Shaping a minibinder for a Winogradskyella STAS/SEC14 domain protein

The target is a STAS/SEC14 domain-containing protein from Winogradskyella, and the sequence used here may be just one domain of it.

Target sequence: MRDLLTFDFCQMEIYDNHIITTINDGEHIVVEQHKVLLDVAQTYFKNSNFFYLSNRINSYSLDPKVYYQVSKIENLVGLAIISDNNKAIGNAQIEKLFYNKPYKIFSNMKEAIEWGNDIINNT

The site has a helical part, which includes P64, K87, A88, G90, N91, Q93, I94, E95, L97 and F98, and a loop part, which includes H28 and the stretch from S59 to D63. The binder has 63 residues and meets the site mainly through its first two helices and the loop between them.

Starting binder: NPLTEREAREALRIVRTNIREDRGDPAGERSLRYLIIALIVAARGRGFHRAVRAFRRALRRLQ

Structure prediction before any mutation:
Amino acid sequence: MRDLLTFDFCQMEIYDNHIITTINDGEHIVVEQHKVLLDVAQTYFKNSNFFYLSNRINSYSLDPKVYYQVSKIENLVGLAIISDNNKAIGNAQIEKLFYNKPYKIFSNMKEAIEWGNDIINNT
Amino acid sequence: NPLTEREAREALRIVRTNIREDRGDPAGERSLRYLIIALIVAARGRGFHRAVRAFRRALRRLQ
Repeated sequence: MRDLLTFDFCQMEIYDNHIITTINDGEHIVVEQHKVLLDVAQTYFKNSNFFYLSNRINSYSLDPKVYYQVSKIENLVGLAIISDNNKAIGNAQIEKLFYNKPYKIFSNMKEAIEWGNDIINNT
Repeated sequence: NPLTEREAREALRIVRTNIREDRGDPAGERSLRYLIIALIVAARGRGFHRAVRAFRRALRRLQ
């Protein structure tokens, strides 16, 4: 782990080629929170591709319009959702419809990291 | 990627299931409301009028 960033709405673990984000329970994710990811991508991944992993262990709301802005981050090459909760998995399957890059749902983090590394190695 | 009719039907199935499972969870209910509103906009843009009516009915169940 290269860094651990704590924001008022989430925690981000920064690795050499990926980010693991955990959103706090009860949060509301809208376009304004997306600006944090943009800043992190610019700071840590300016010259390299990376993938993003959402560790969905908490209950929070997300406006799917944020995915239009997330898709504009050119060097973000994949987005994974990690959850073993059927409700959260179902919501993520709907959210996927609003994202136009590689997006996949996993029940464990190890498989998600392997998937992201495969995208990096083939991009 | 435009919404397909098959995706709209599957999304409606998921919405209906999660309405029942999100009762008493304000964050979950709020998230589902955002998803339904986005699905209404997408389905309307595609002319999926039956899907739009079904999503609107689902949205009313959260109120």

All structures and outcomes here are computational predictions, not experimental measurements. Each variant is built on the best design so far, called the incumbent, and compared with it. Replacements are always in the binder, while a residue written like K87 belongs to the target unless it is called the binder's.

What follows from replacing L with A at position 3 and A with V at position 11? The leucine, in a loop, grazes L97, and the alanine, in the first helix, grazes I94 and L97. The modelled interface deteriorates sharply, and both replacements are dropped. Valine rests against L97, but position 3 keeps no steady contact. Binder E7 also loses L97, binder I14 loses G90, and binder N18 loses its hydrogen bond to N91. The first helix seems to sit less well, though this pair alone cannot show which replacement is responsible.

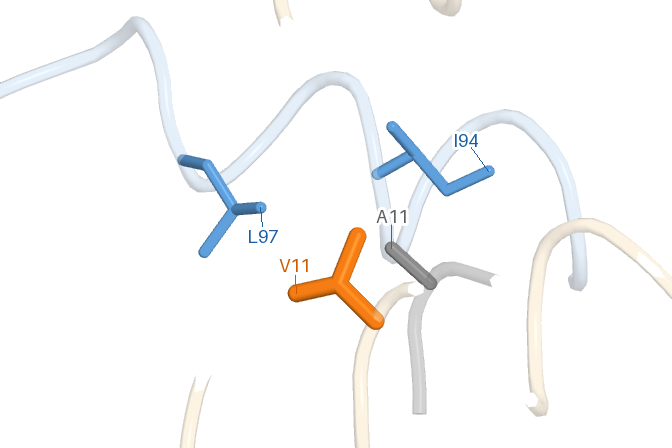
A to V at position 11 is shown near target I94 and L97, with the old side chain gray, the new one orange and target residues blue. Each close-up shows one of several predicted models, with close polar atoms joined by dashes; a bond that most other predictions lack is treated as absent in the text.

How does I to Q at position 14 fare, where the isoleucine of the first helix lies against G90 and I94? It is predicted to weaken binding and is not kept. Glutamine reaches the same two residues, while binder D22 stops packing against K87. A polar amide is probably a poorer partner for this nonpolar patch, since it gives up water without gaining a hydrogen bond to the target.

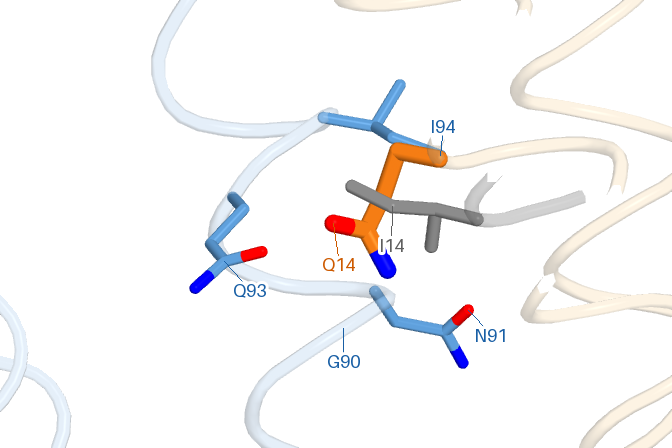
I to Q at position 14 is shown with target G90, N91, Q93 and I94.

In the second helix, the alanine at position 38 sits against F98. What does A to G do here? The modelled interaction gets stronger, and this variant becomes the incumbent. Glycine hardly meets F98, but binder R30 gains a hydrogen bond to S61. Glycine usually costs a helix some stability, so one possible explanation is that removing the methyl group lets the helix settle more favorably against the target.

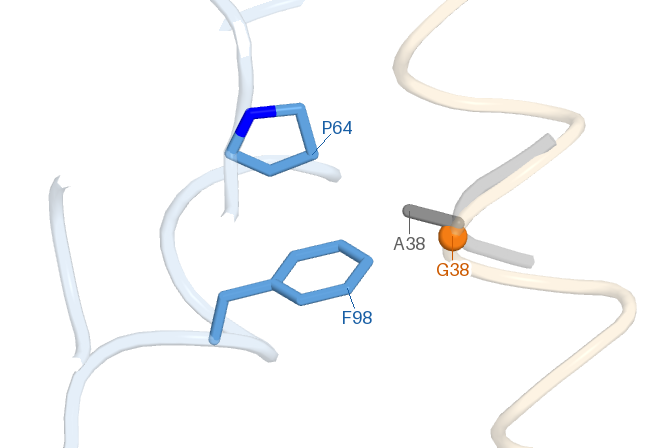
A to G at position 38 is shown with target P64 and F98.

The asparagine at position 18, in the first helix, lies against K87 and hydrogen bonds to its backbone and to N91. What comes of N to Q? Predicted binding is about the same, so the incumbent stays. Glutamine preserves both bonds and leans on G90 instead of K87. Elsewhere, binder D25 and R30 lose their bonds to S59 and S61, and binder A27 loses Y60. Either amide length appears able to serve the same partners.

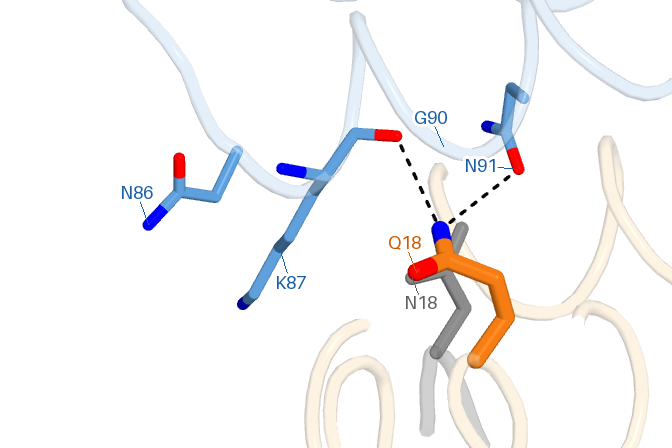
N to Q at position 18 is shown with target N86, K87, G90 and N91.

What about L to M at position 35, where leucine in the second helix nestles among P64, N91, I94 and E95? This is predicted to weaken binding greatly, and leucine stays. Methionine keeps three of those neighbors but loses N91. The hydrogen bonds from binder N18 to the K87 backbone and from binder S31 to the L62 backbone also disappear. Both side chains are hydrophobic, so shape is the likely issue: branched leucine may seat the helix in a way that long, flexible methionine cannot.

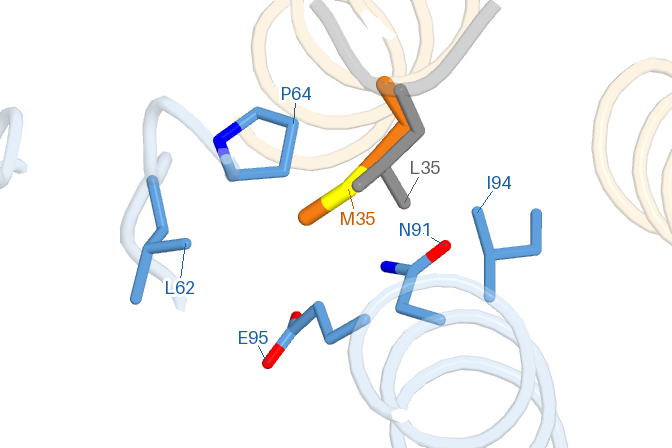
L to M at position 35 is shown with target L62, P64, N91, I94 and E95.

One turn along, the leucine at position 39 touches I94. What is the effect of L to I? The modelled interface deteriorates, and the replacement is discarded. Isoleucine touches F98 as well as I94, yet binder S31 loses its bond to the L62 backbone. Branching next to the backbone may nudge the helix out of place, at a cost that the added contact does not repay.

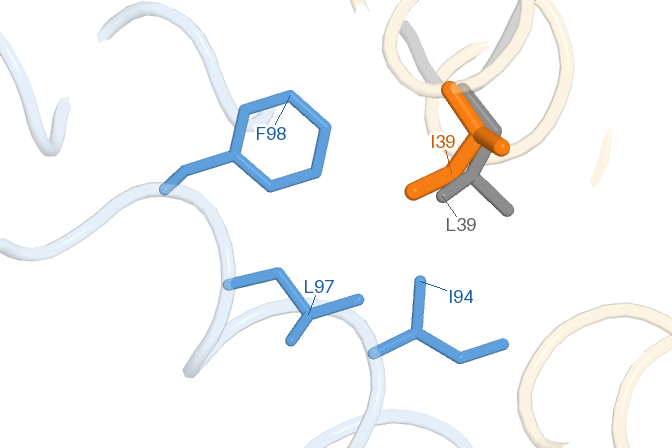
L to I at position 39 is shown with target I94, L97 and F98.

Suppose L to I is made at both positions 35 and 39, where the first leucine meets P64, N91, I94 and E95 and the second meets I94. What happens? The modelled interaction gets weaker, and both leucines remain. Position 35 retains its neighbors and position 39 adds F98, while binder D25 loses its salt bridge to K87. The replacement at 39 is already unfavorable alone, so the pair says little about isoleucine at 35.

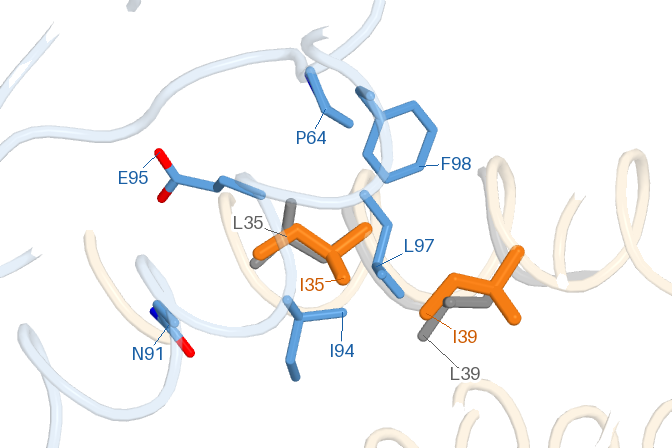
L to I at positions 35 and 39 is shown with target P64, N91, I94, E95, L97 and F98.

Near the start of the second helix, the glycine at position 28 only brushes S59, K87 and N91. How does G to Q turn out? The modelled interface improves, and the glutamine is carried forward. It lies against K87 and A88 and hydrogen bonds to the Y60 backbone and to N91, which also bonds to the binder's backbone at this position. Binder A27 gains contact with S59, though binder D25 loses its salt bridge to K87. The side chain probably fills a gap between the target's loop and helix.

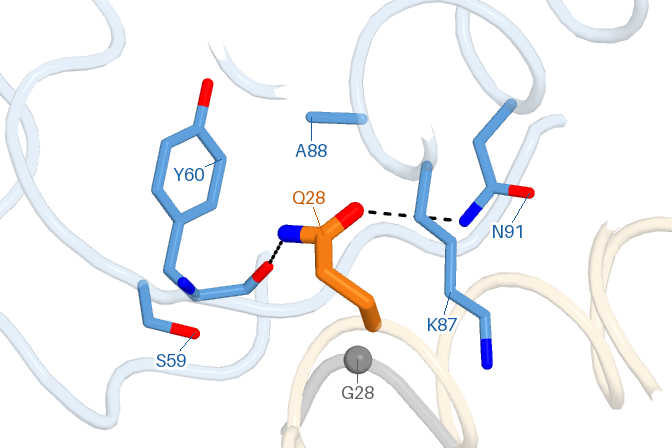
G to Q at position 28 is shown with target S59, Y60, K87, A88 and N91.

What results from N to Q at position 18 together with D to V at position 22? The asparagine contacts K87 and bonds to its backbone and to N91, while the aspartate, late in the first helix, now scarcely reaches K87. The pair is predicted to strengthen binding, and both enter the incumbent. Glutamine keeps the bonds and rests on G90, and valine just skims K87 and N91. Binder Q28 gains a bond to S59, and binder L35 reaches F98. The gain may be indirect, through better seating of the neighbors. Glutamine alone made no difference earlier, but that was before position 28 changed, so neither replacement can claim the credit.

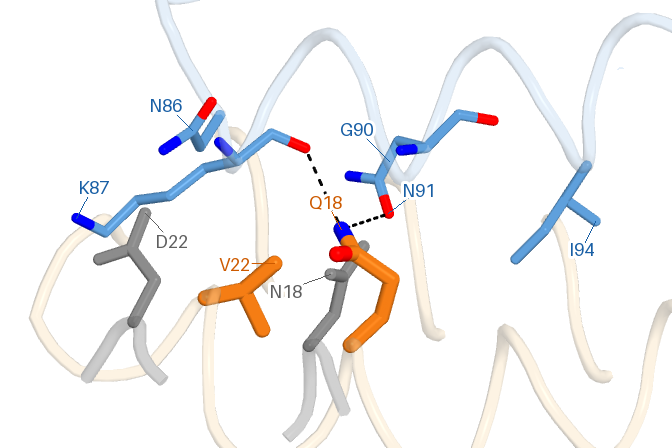
N to Q at position 18 and D to V at position 22 are shown with target N86, K87, G90, N91 and I94.

What does A to V at position 11 do by itself, with the alanine now grazing only L97? The modelled interaction holds level, and alanine is retained. Valine settles against I94 and L97 to no evident benefit. This casts suspicion on the loss of binder L3 in the first variant, although the binder has changed since then.

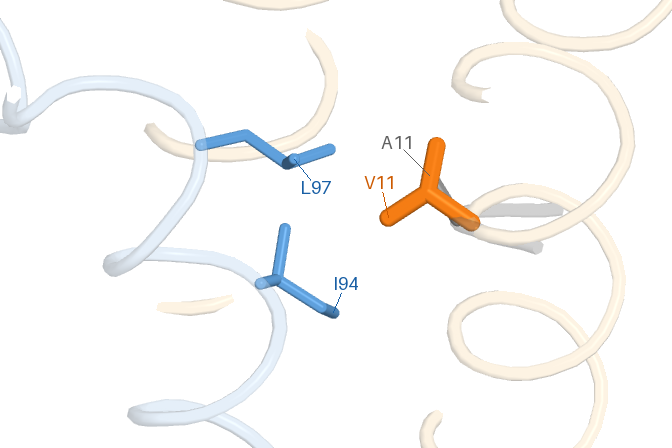
A to V at position 11 is shown with target I94 and L97.

The glutamate at position 7, early in the first helix, lies against L97. How does E to D compare? Predicted binding is essentially unchanged, and the incumbent stands. Aspartate still touches L97, suggesting that this contact does not depend on the longer side chain.

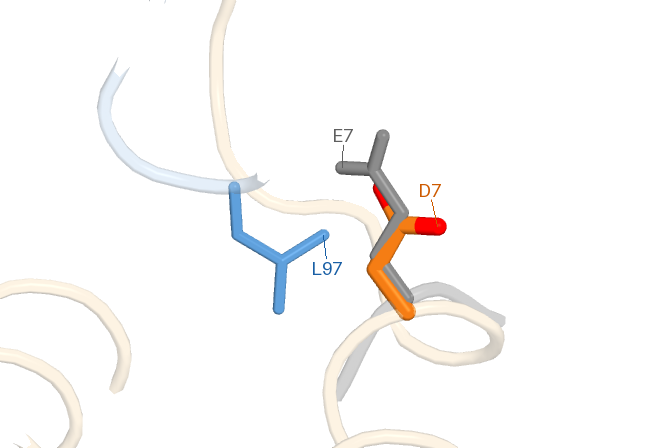
E to D at position 7 is shown with target L97.

What happens with D to E at position 25 and R to T at position 30? The aspartate, in the connecting loop, hydrogen bonds to S59, and the arginine, in the second helix, lies against H28 and S61. The modelled interface neither improves nor deteriorates appreciably, so neither is adopted. Glutamate trades the S59 bond for packing and a salt bridge with K87, and threonine keeps only S61. Binder Q28 loses its bond to S59 and its contact with K87. The gains and losses may simply cancel.

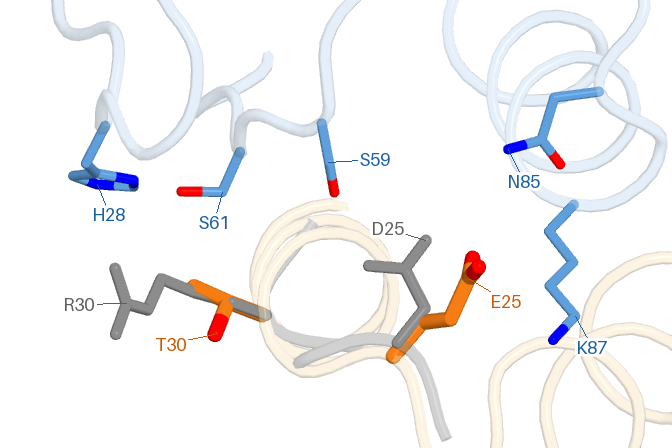
D to E at position 25 and R to T at position 30 are shown with target H28, S59, S61, N85 and K87.

The glutamine at position 18 rests on G90 and bonds to N91 and the K87 backbone. What does Q to E bring? The modelled interaction gets weaker, and glutamine stays. Glutamate keeps G90 but loses both bonds. Binder I14 gains G90, while binder Q28 loses its S59 bond, its K87 contact and its backbone bond to N91. The likely cause is the missing hydrogen bond donor: asparagine and glutamine can both donate to a backbone carbonyl, whereas a charged carboxylate cannot.

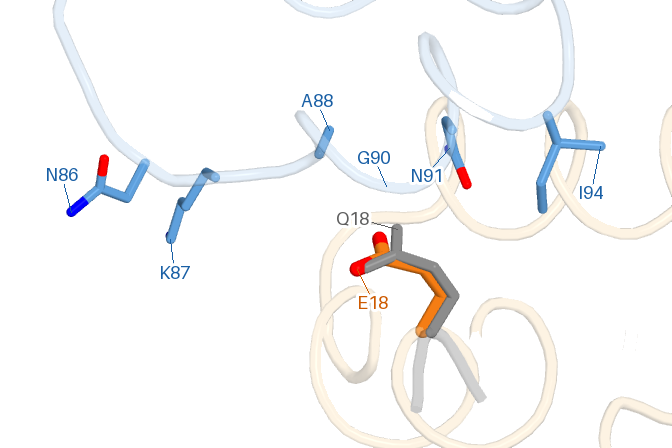
Q to E at position 18 is shown with target N86, K87, A88, G90, N91 and I94.

How does I to L at position 14 fare alongside A to V at position 27? The isoleucine touches I94, and the alanine, in the second helix, touches S59 and Y60. Binding is predicted to stay much as it was, and the pair is set aside. Leucine adds Q93, valine adds S61, and binder Q18 reaches I94. However, binder D25 loses its S59 bond and binder L39 loses I94. Contacts seem to be redistributed without a better overall fit.

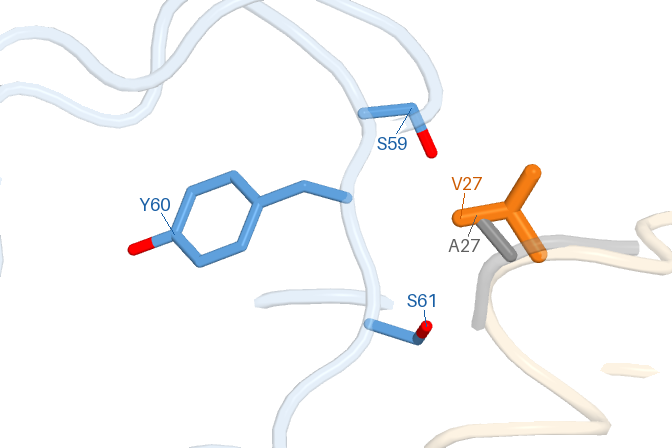
A to V at position 27 is shown with target S59, Y60 and S61.

The glutamine at position 28 lies against K87 and A88 and bonds to S59, N91 and the Y60 backbone. What follows from Q to M? The modelled interaction is about as strong as before, and glutamine remains. Methionine makes none of those bonds but fits against S59, K87, A88 and N91. Binder I14 gains G90, binder V22 gains K87 and binder D25 recovers its salt bridge, while binder L35 loses F98. Filling this space may therefore matter more than the particular hydrogen bonds.

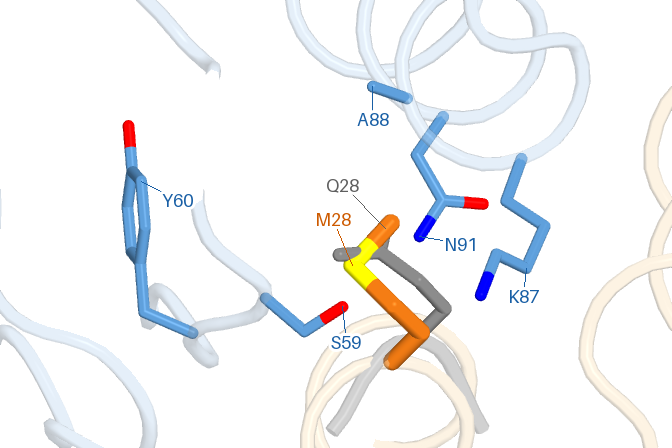
Q to M at position 28 is shown with target S59, Y60, K87, A88 and N91.

What is the effect of V to F at position 22, where valine only skims K87 and N91? The modelled interface deteriorates, and valine is kept. Phenylalanine hardly reaches K87. Binder I14 gains G90 and the backbone of binder E21 bonds to K87, but binder Q28 loses its S59 bond and binder L35 loses F98. The ring's own contacts do not explain the result, though its bulk may shift the binder.

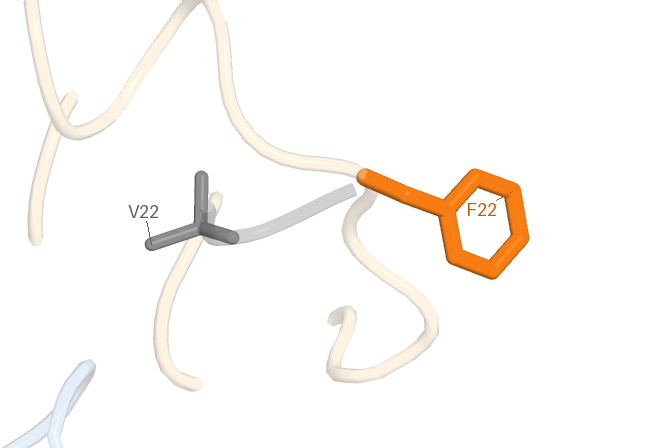
V to F at position 22 is shown with the old binder laid onto the new pose and no target residue close enough to draw.

What comes of I to V at position 14, where isoleucine touches I94? Predicted binding shows no real change, and the incumbent is kept. Valine maintains the I94 contact. Taken with the leucine and glutamine variants, this suggests that nonpolar character matters more here than exact size.

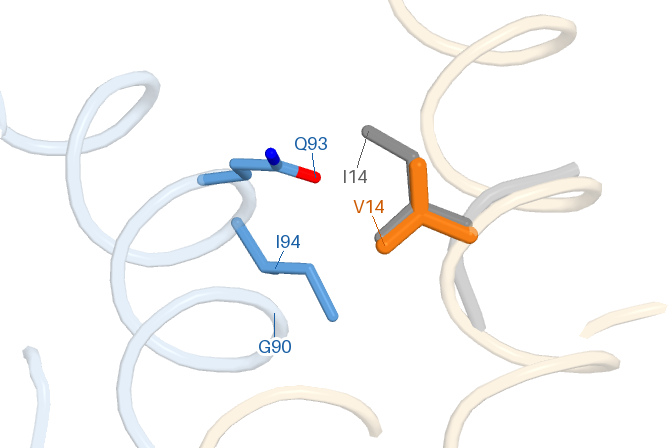
I to V at position 14 is shown with target G90, Q93 and I94.

The best design overall carries N to Q at position 18, D to V at position 22, G to Q at position 28 and A to G at position 38. It is predicted to bind far more strongly than the starting design, and its interface is modelled with confidence.

Final binder: NPLTEREAREALRIVRTQIREVRGDPAQERSLRYLIIGLIVAARGRGFHRAVRAFRRALRRLQ

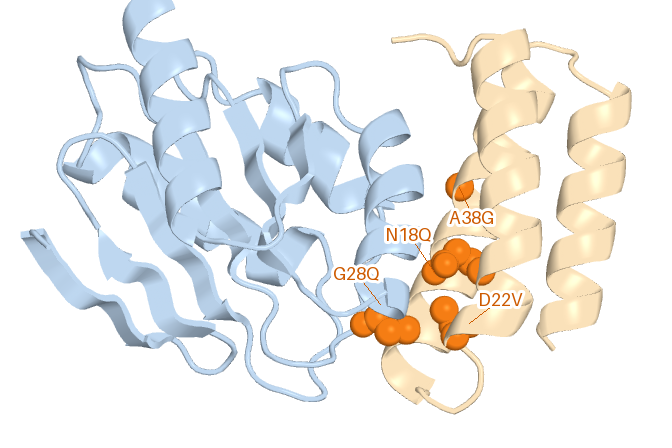
The final complex is shown with the target pale blue, the binder pale orange and the side chains that differ from the start as orange spheres.

The predictions favor a binder that covers the target's nonpolar patch around P64, I94 and F98 with leucines at positions 35 and 39, a modest aliphatic residue at 14 and glycine rather than alanine at 38. Near K87 and N91, they favor a neutral amide at 18 and a long, uncharged side chain at 28, either glutamine or methionine. Valine at 22 is supported only together with glutamine at 18. Binder A27, R30, S31 and Y34 line the target's loops, with binder S31 bonding to the L62 backbone, while positions 7 and 11 tolerate conservative replacements.

The predictions argue against methionine at 35, isoleucine at 39, glutamine at 14, glutamate at 18 and phenylalanine at 22, and less certainly against trimming the leucine at 3. An added contact is worth little in these models when the binder's hydrogen bonds to the target's backbone are lost along the way.